# Side-chain swaps at the interface of a minibinder with a DUF6293 protein

The starting design was an 86-residue helical minibinder set against a DUF6293 domain-containing protein. Structures and outcomes alike were computed: predictions, rather than assays, decided how each variant fared.

Target sequence: MGKKKLIKYFLREKPSMMLVRLRDKSKPRYPSIIAKEVDCTYAHTVRVLQELEKHGLITFEKKGRRKIIRLTKEGQEIADSLLKLINLLEK

Starting design: SEEELKRLIKEILAEIPEEDLPEEEYSEEEIERMIDRQIELMRKFARHGPSVLRAFLYIFGSDILTPEQLERLREAAEEIYRKENQ

Folding the sequences together gives this model.
């Protein structure tokens, strides 16, 4: 609660976990689902996802009235690498 | 060189105010491994171009480092890896 984890020196935890959660391809990834999984507001989640798209790490695909999030090749590589760093920092 | 980048990261970490440090102590070995991993990531992401490197540092980089400290790290990494990508 008042304790700062070492991960905060090297990663912003919430944005990192948003990208890592997009690695799960067993089900569609929506902004609302990502927000719930990382315990973040919807508005903040959308803002981070838009920055990720701006930098070429994700794309949005419109399916009806919903937007599904997909990792780009670059996004996949970063997501895989972030997971490795997170695992190292949480030891 | 990556050695210069490693030295810069250590300088930046030493600049963190005591009230911002984690309550848990980490061994020099743990910190060194984390620095080595950070450098590996910056190298990997710089190969995709400056936009990906900037995204890594500014979107994911740190909850503790100031924008100035992040910019110092970005500039050094971009310069070092620009030559390696040509």
């Amino acid at each position: 609660m008042g304790k700062k984890k070492l991960i905060k020196y090297f990663l912003r935890e919430k944005p990192s976990m948003m990208l890592v959660r997009l690695r799960d391809k067993s089900k569609p990834r929506y902004p609302s689902i990502i927000a719930k999984e990382v315990d973040c507001t919807y508005a903040h989640t959308v803002r981070v996802l838009q920055e990720l798209e701006k930098h070429g790490l994700i794309t949005f695909e419109k399916k009806g009235r919903r937007k599904i999030i997909r990792l780009t090749k670059e996004g996949q590589e970063i997501a895989d690498s972030l997971l490795k760093l997170i695992n190292l920092l949480e030891k | 060189s990556e050695e210069e980048l490693k030295r810069l990261i250590k300088e930046i970490l030493a600049e963190i105010p005591e009230e911002d440090l984690p309550e848990e102590e980490y061994s020099e070995e743990e910190i060194e491994r984390m620095i080595d991993r950070q450098i590996e990531l910056m190298r990997k992401f710089a190969r995709h171009g400056p936009s990906v490197l900037r995204a890594f540092l500014y979107i994911f980089g740190s909850d503790i480092l100031t924008p100035e400290q992040l910019e110092r790290l970005r500039e050094a990494a971009e310069e070092i890896y620009r030559k390696e990508n040509q």

Binder helix 2 lay along target I78, S81, L85, L88 and L89, while helix 3 faced target E51, L52 and H55. The loop after helix 3 hydrogen-bonded to the target backbone between K8 and R12, and helix 1 and its following loop met target K4, L6, Y9 and F10. Below, residues belong to the binder unless marked as the target's, and the baseline is the best design at that point.

## Around the target's N-terminal segment

Q38L, in helix 2, left predicted binding essentially unchanged. Leucine rested against target F10 as glutamine had, so removing the polar amide brought no evident benefit. Nearby, I35 lost its contact with the same ring.

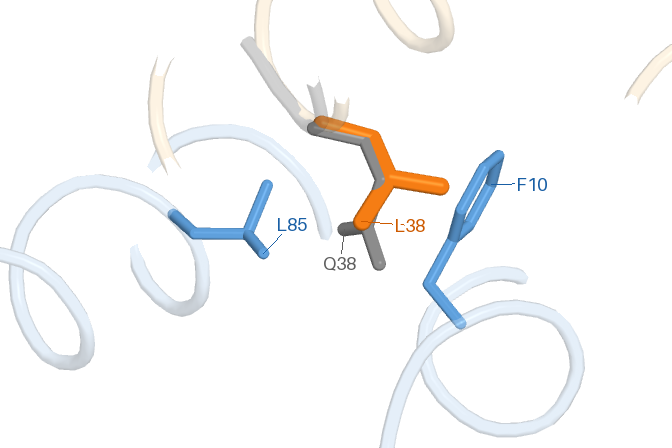
Q38L beside target F10 and L85, with the old side chain in gray, the new one in orange and target residues in blue. These views use one predicted model apiece and draw its polar contacts as dashes; the discussion ignores those that don't recur across predictions.

Y26I/M34W underperformed the baseline by a wide margin in silico. Loop residue Y26 had touched target L6 and hydrogen-bonded to its backbone, and M34 in helix 2 had fitted among target L6, F10 and L89. The variant could not be placed reliably on the target. Losing the tyrosine or crowding the site with a rigid indole might each explain this.

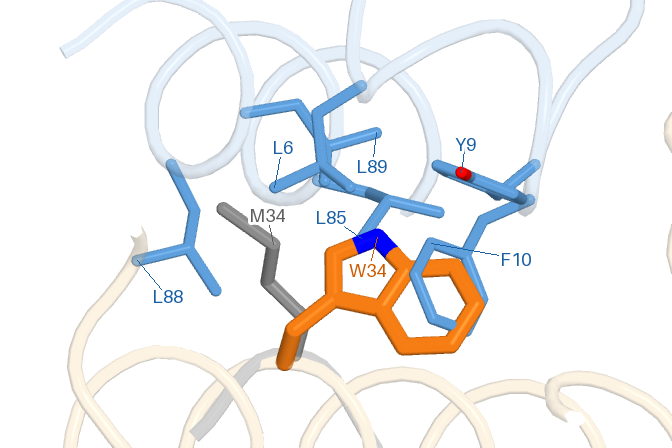
M34W, laid onto the earlier design's pose, near target L6, F10 and L89.

The loop swaps P22D/D63E made no appreciable difference to predicted binding. Proline had rested on target K4 and Y9, whereas aspartate only grazed that lysine. E63 kept the contact with target R12 and the main-chain hydrogen bond to target K8, which needs no particular side chain.

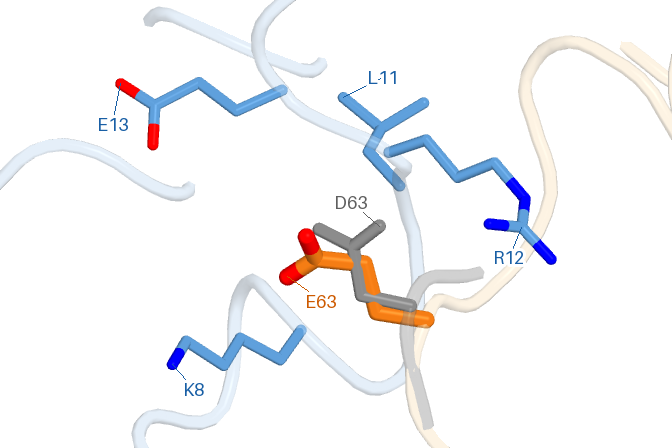
D63E with target K8, L11, R12 and E13.

D20L, in the first loop, matched the baseline in silico. Leucine gave up a salt bridge to target K4, and its backbone hydrogen-bonded to target Y9. The ion pair was apparently dispensable, or its loss was offset.

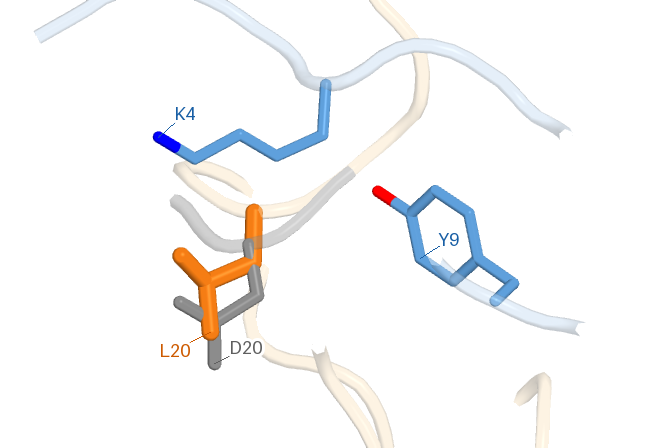
D20L beside target K4 and Y9.

Predicted binding was also unchanged by E24Q, in the same loop. Glutamate had only brushed target K3 and glutamine found no lasting partner, suggesting that this charge contributed little. The starting design remained the baseline.

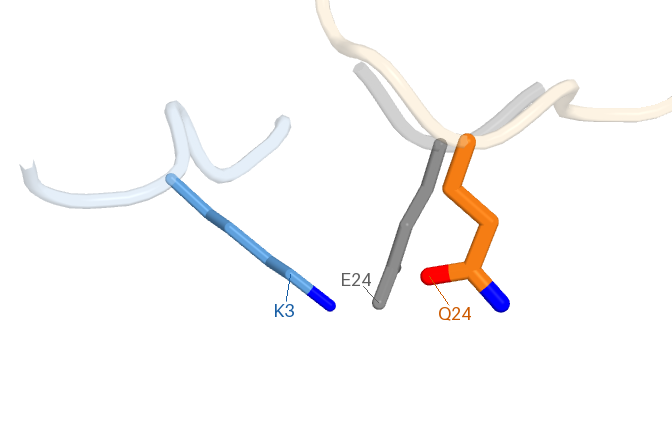
E24Q near target K3.

## Helix 2 and the turn out of helix 3

R37A/Y58F was predicted to stabilize the complex and became the baseline. In helix 2, R37 had lain against target L85 and L88, but with its positive charge close to target K84. Alanine removed that charge and kept only light contact with the leucines. In helix 3, the backbone hydrogen bond from Y58 to target R12 gave way to a glancing contact from F58. Relief of repulsion is a plausible explanation, although neither swap was tested alone.

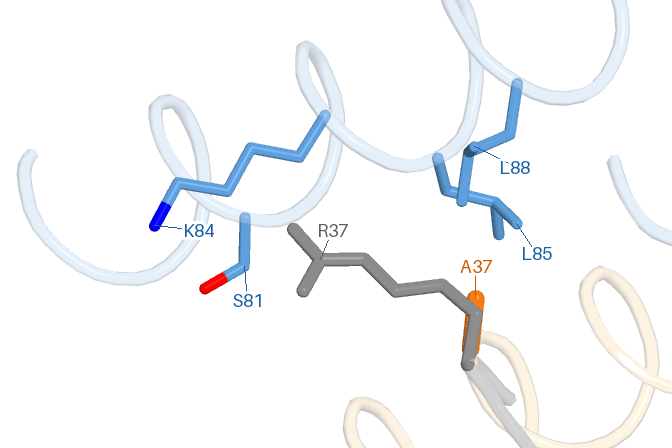
R37A facing target S81, K84, L85 and L88.

F60M/G61F, just beyond helix 3, reduced predicted binding. F60 had occupied a largely hydrophobic patch formed by target P15, S16, L19, L52, L57 and L82. Methionine kept the main-chain bond to target R12 but lay against target L11 and L85 instead, while F61 lost the bond that glycine had made to that arginine. Poorer filling of the patch or a loop less able to turn could have been responsible.

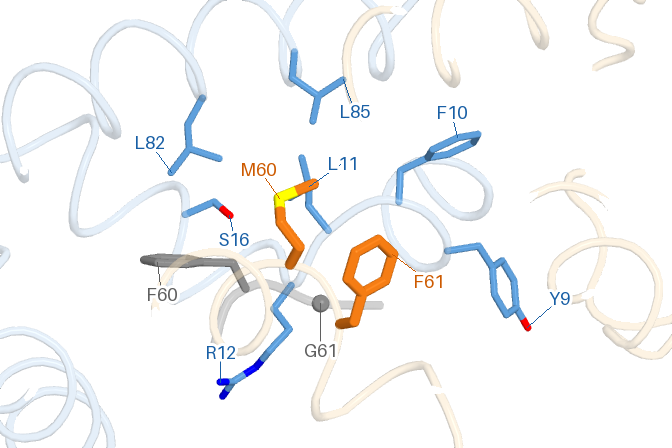
F60M/G61F among target F10, L11, R12, L82 and L85.

L57G, in helix 3, outperformed the baseline in silico and was carried forward. Leucine had made no persistent target contact, and glycine only skimmed target R12. Elsewhere, F58 gained target P15, V52 gained target E74 and P22 gained target L6, while M34 and I35 left target F10 and D20 lost its salt bridge. The benefit was probably indirect, with glycine perhaps letting the end of the helix settle differently.

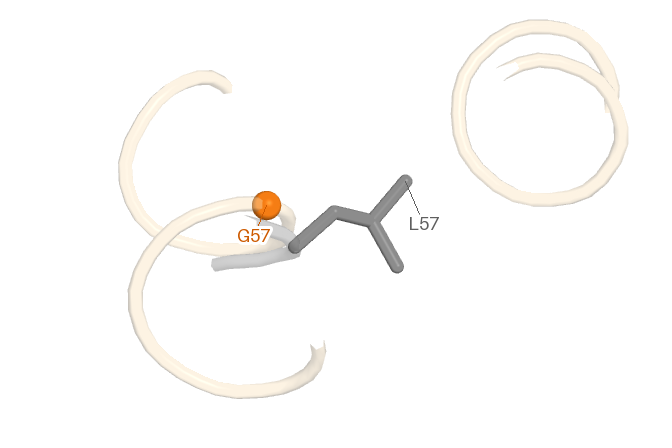
L57G, with no target residue close enough to be drawn.

## The loops and the target's C-terminal helix

On the new baseline, D20L again left predicted binding unchanged. Aspartate now lay against target Y9, and leucine bonded to that residue through its backbone. Added contacts from I59 to target L19 and L52 brought no net gain, and the swap was not kept.

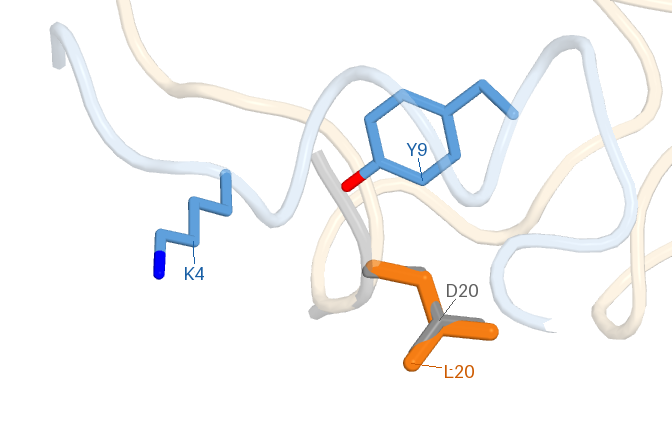
D20L with target K4 and Y9.

Q38V/S62Q was predicted to destabilize the complex. Valine retained target F10 and added target L85, and loop residue Q62 pressed more closely on target R12 than serine had. However, E30 lost a salt bridge to target K91, and M34 lost target L88. Those losses, or the poor fit of β-branched valine in a helix, may have outweighed the gains.

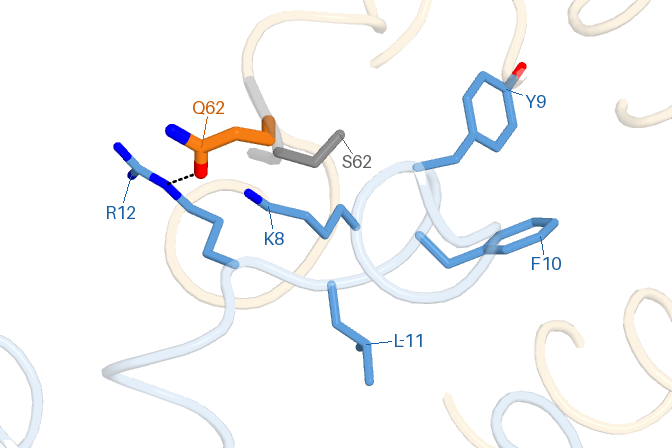
S62Q alongside the target segment from K8 to R12.

M34I performed on a par with the baseline in silico. Isoleucine kept methionine's contacts with target L88 and L89 but did not reach target L6, and E40 gained a salt bridge to target K84. The site appeared to tolerate another aliphatic side chain of similar size.

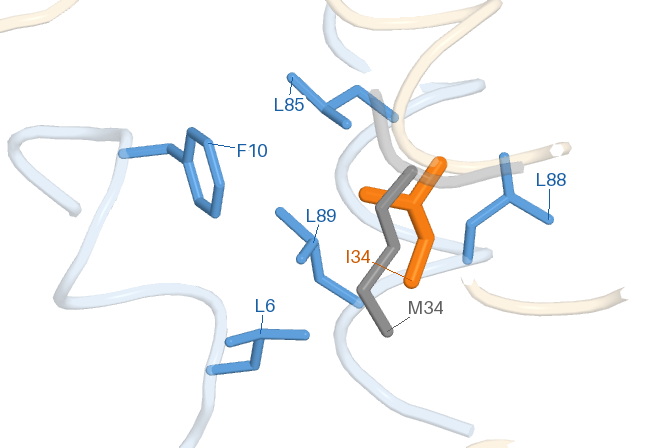
M34I among target L6, F10, L88 and L89.

Predicted binding fell with the loop swaps I16R/S62E. Arginine still lay against target Y9, while glutamate lost serine's faint contact with target R12, and I59 came away from target L82. Charged groups may have suited these loop sites poorly, but the direct contacts changed too little to establish a cause.

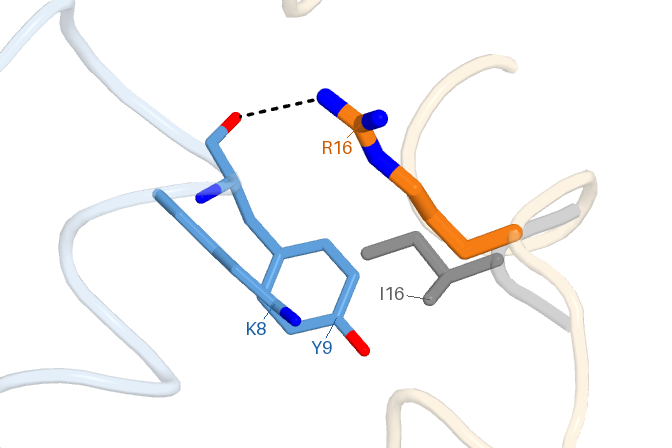
I16R next to target K8 and Y9.

E30L, in helix 2, was predicted to destabilize the complex severely. Glutamate had formed a salt bridge with target K91, the last residue of that chain, whereas leucine had no stable partner. V52 also lost target E74. Because this swap stood alone, it pointed to E30 as important, probably as an anchor for the target's C-terminus.

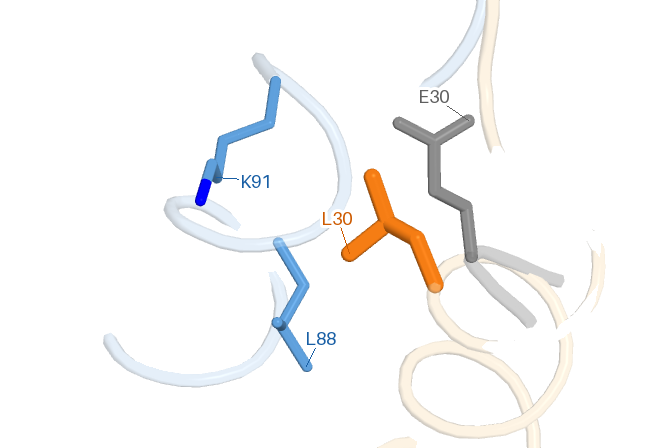
E30L near target L88 and K91.

L13Y/I64M underperformed in silico. In helix 1, tyrosine kept leucine's contact with target F10 and added target Y9. In the loop after helix 3, methionine touched target K8 and Y9 just as isoleucine had. The contacts did not explain the decline.

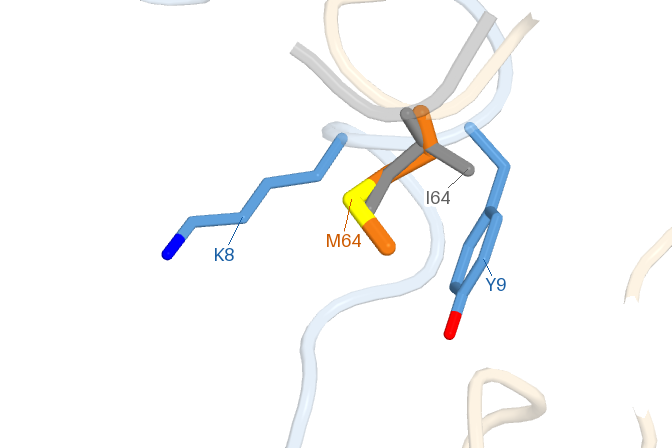
I64M beside target K8 and Y9.

## The central helices and their flanking loops

Q38L/H48G, both in helix 2, greatly improved predicted binding and became the baseline. L38 spanned target F10 and L85, a nonpolar pair well suited to leucine, where glutamine had reached only the phenylalanine. G48 gave up histidine's hydrogen bond to target E77 and most of its contact with target E74. Meanwhile, K44 met target E77, E40 paired with target K84, and S51 bonded to the backbone of target H55. Since Q38L alone had been neutral in the starting design, the gain could reflect H48G, the pair together, or a different setting for leucine after the earlier swaps.

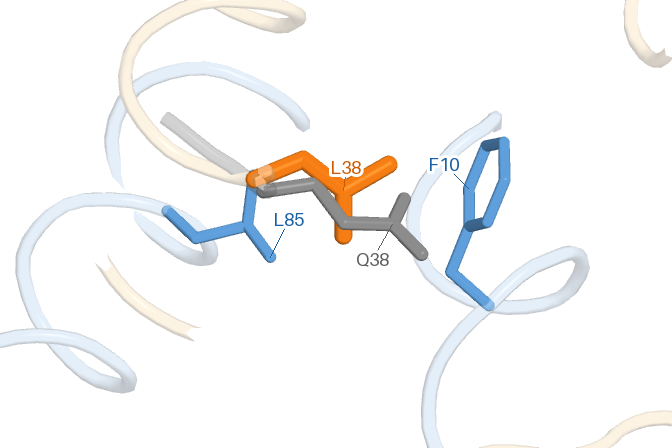
Q38L with target F10 and L85.

L41F/R54P sharply reduced predicted binding. In helix 2, phenylalanine kept leucine's contacts with target I78, S81 and L82 and added target L85. In helix 3, proline sat more closely against target H55 than arginine had. Yet R33, E40 and K44 lost their respective partners, target L88, K84 and E77. The larger ring may have displaced helix 2, or proline, which lacks a backbone NH, may have distorted helix 3.

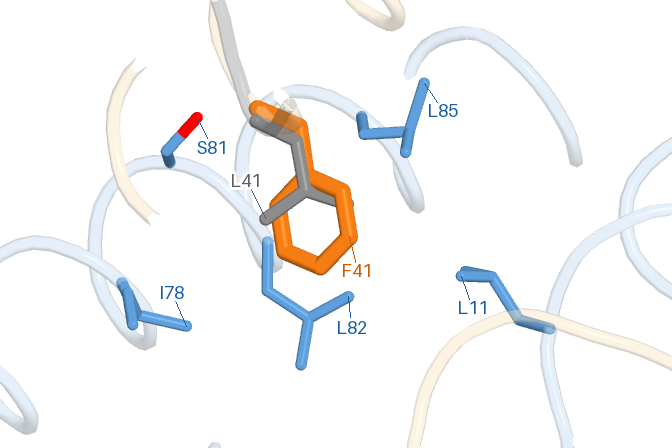
L41F among target L11, I78, S81, L82 and L85.

E40P/A55S also fell far short of the baseline in silico. Proline abolished the salt bridge to target K84 and scarcely reached target S81, while serine in helix 3 preserved alanine's contact with target H55. A lost ion pair and a disrupted helix 2 seemed the likelier causes, though a cost from serine could not be excluded.

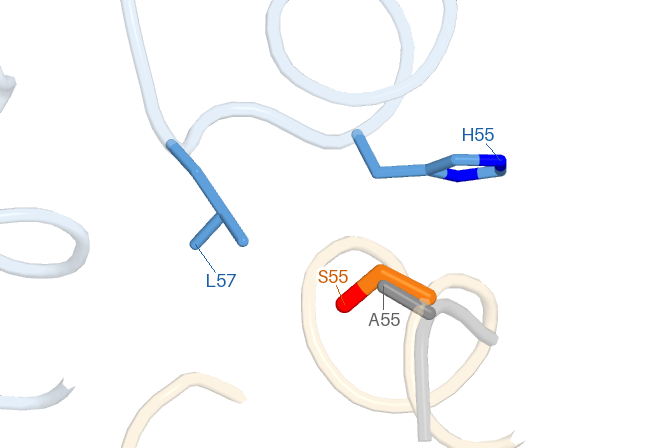
A55S beside target H55 and L57.

The loop swaps L21G/I64M were predicted to destabilize the complex. Glycine lost leucine's marginal contact with target Y9, while M64 stayed against that ring. L65 and L73 left target F10, and F60 lost its backbone bond to target R12. Glycine may have loosened the first loop, but I64M had now appeared in two weaker-scoring variants and could also have contributed.

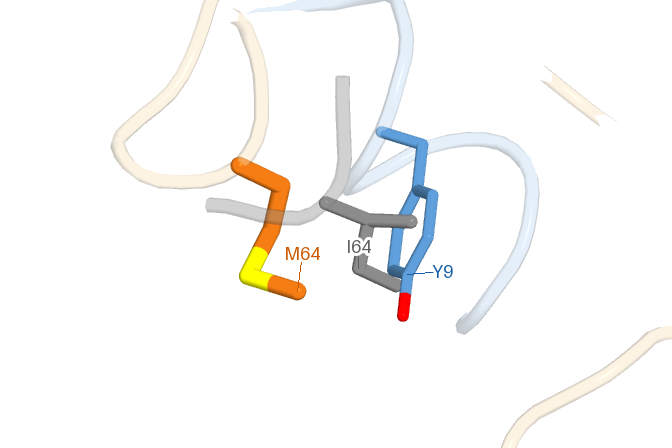
I64M next to target Y9.

## The interface as a whole

The best design carried R37A/Q38L/H48G/L57G/Y58F. It far outperformed the starting design in silico, and its interface was predicted with confidence.

Final design: SEEELKRLIKEILAEIPEEDLPEEEYSEEEIERMIDALIELMRKFARGGPSVLRAFGFIFGSDILTPEQLERLREAAEEIYRKENQ

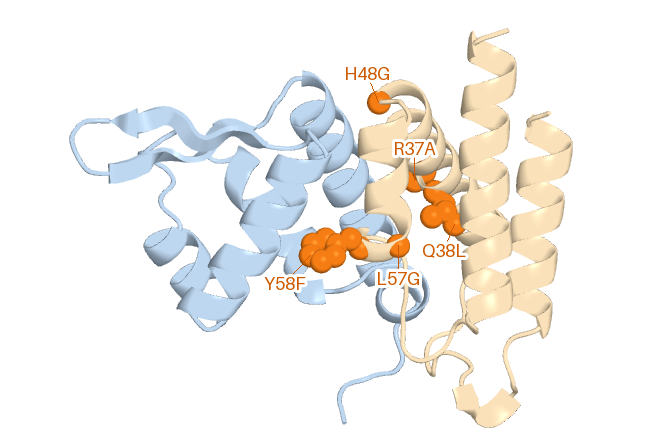
The final complex, with the target in pale blue, the binder in pale orange and side chains that differ from the start as orange spheres.

The predictions favored a nonpolar face of modestly sized side chains along the target's C-terminal helix: methionine or isoleucine at 34, alanine at 37, and leucines at 38 and 41, with F45 against target I78. Target Y9 and F10 were covered by aliphatic residues including L13, I16, I64, L65 and L73. In the final pose, aromatic F58 and aliphatic I59 covered much of the patch around target P15 first occupied by F60, while the backbone from G57 to G61 hydrogen-bonded to target F10 and R12. Glycine was favored over leucine at 57, and was part of a favored pair at 48.

At the rim, the predictions favored acidic partners for the target's lysines, most clearly E30 for target K91 and, less directly, E40 for target K84, with no competing positive charge at 37. The charges at 20 and 24 mattered little. The predictions disfavored losing E30 and, on the evidence of paired swaps only, prolines within the contact helices, large aromatics at 13, 34, 41 or 61, and new charges at 16 and 62. Added contacts alone were no assurance of better predicted binding.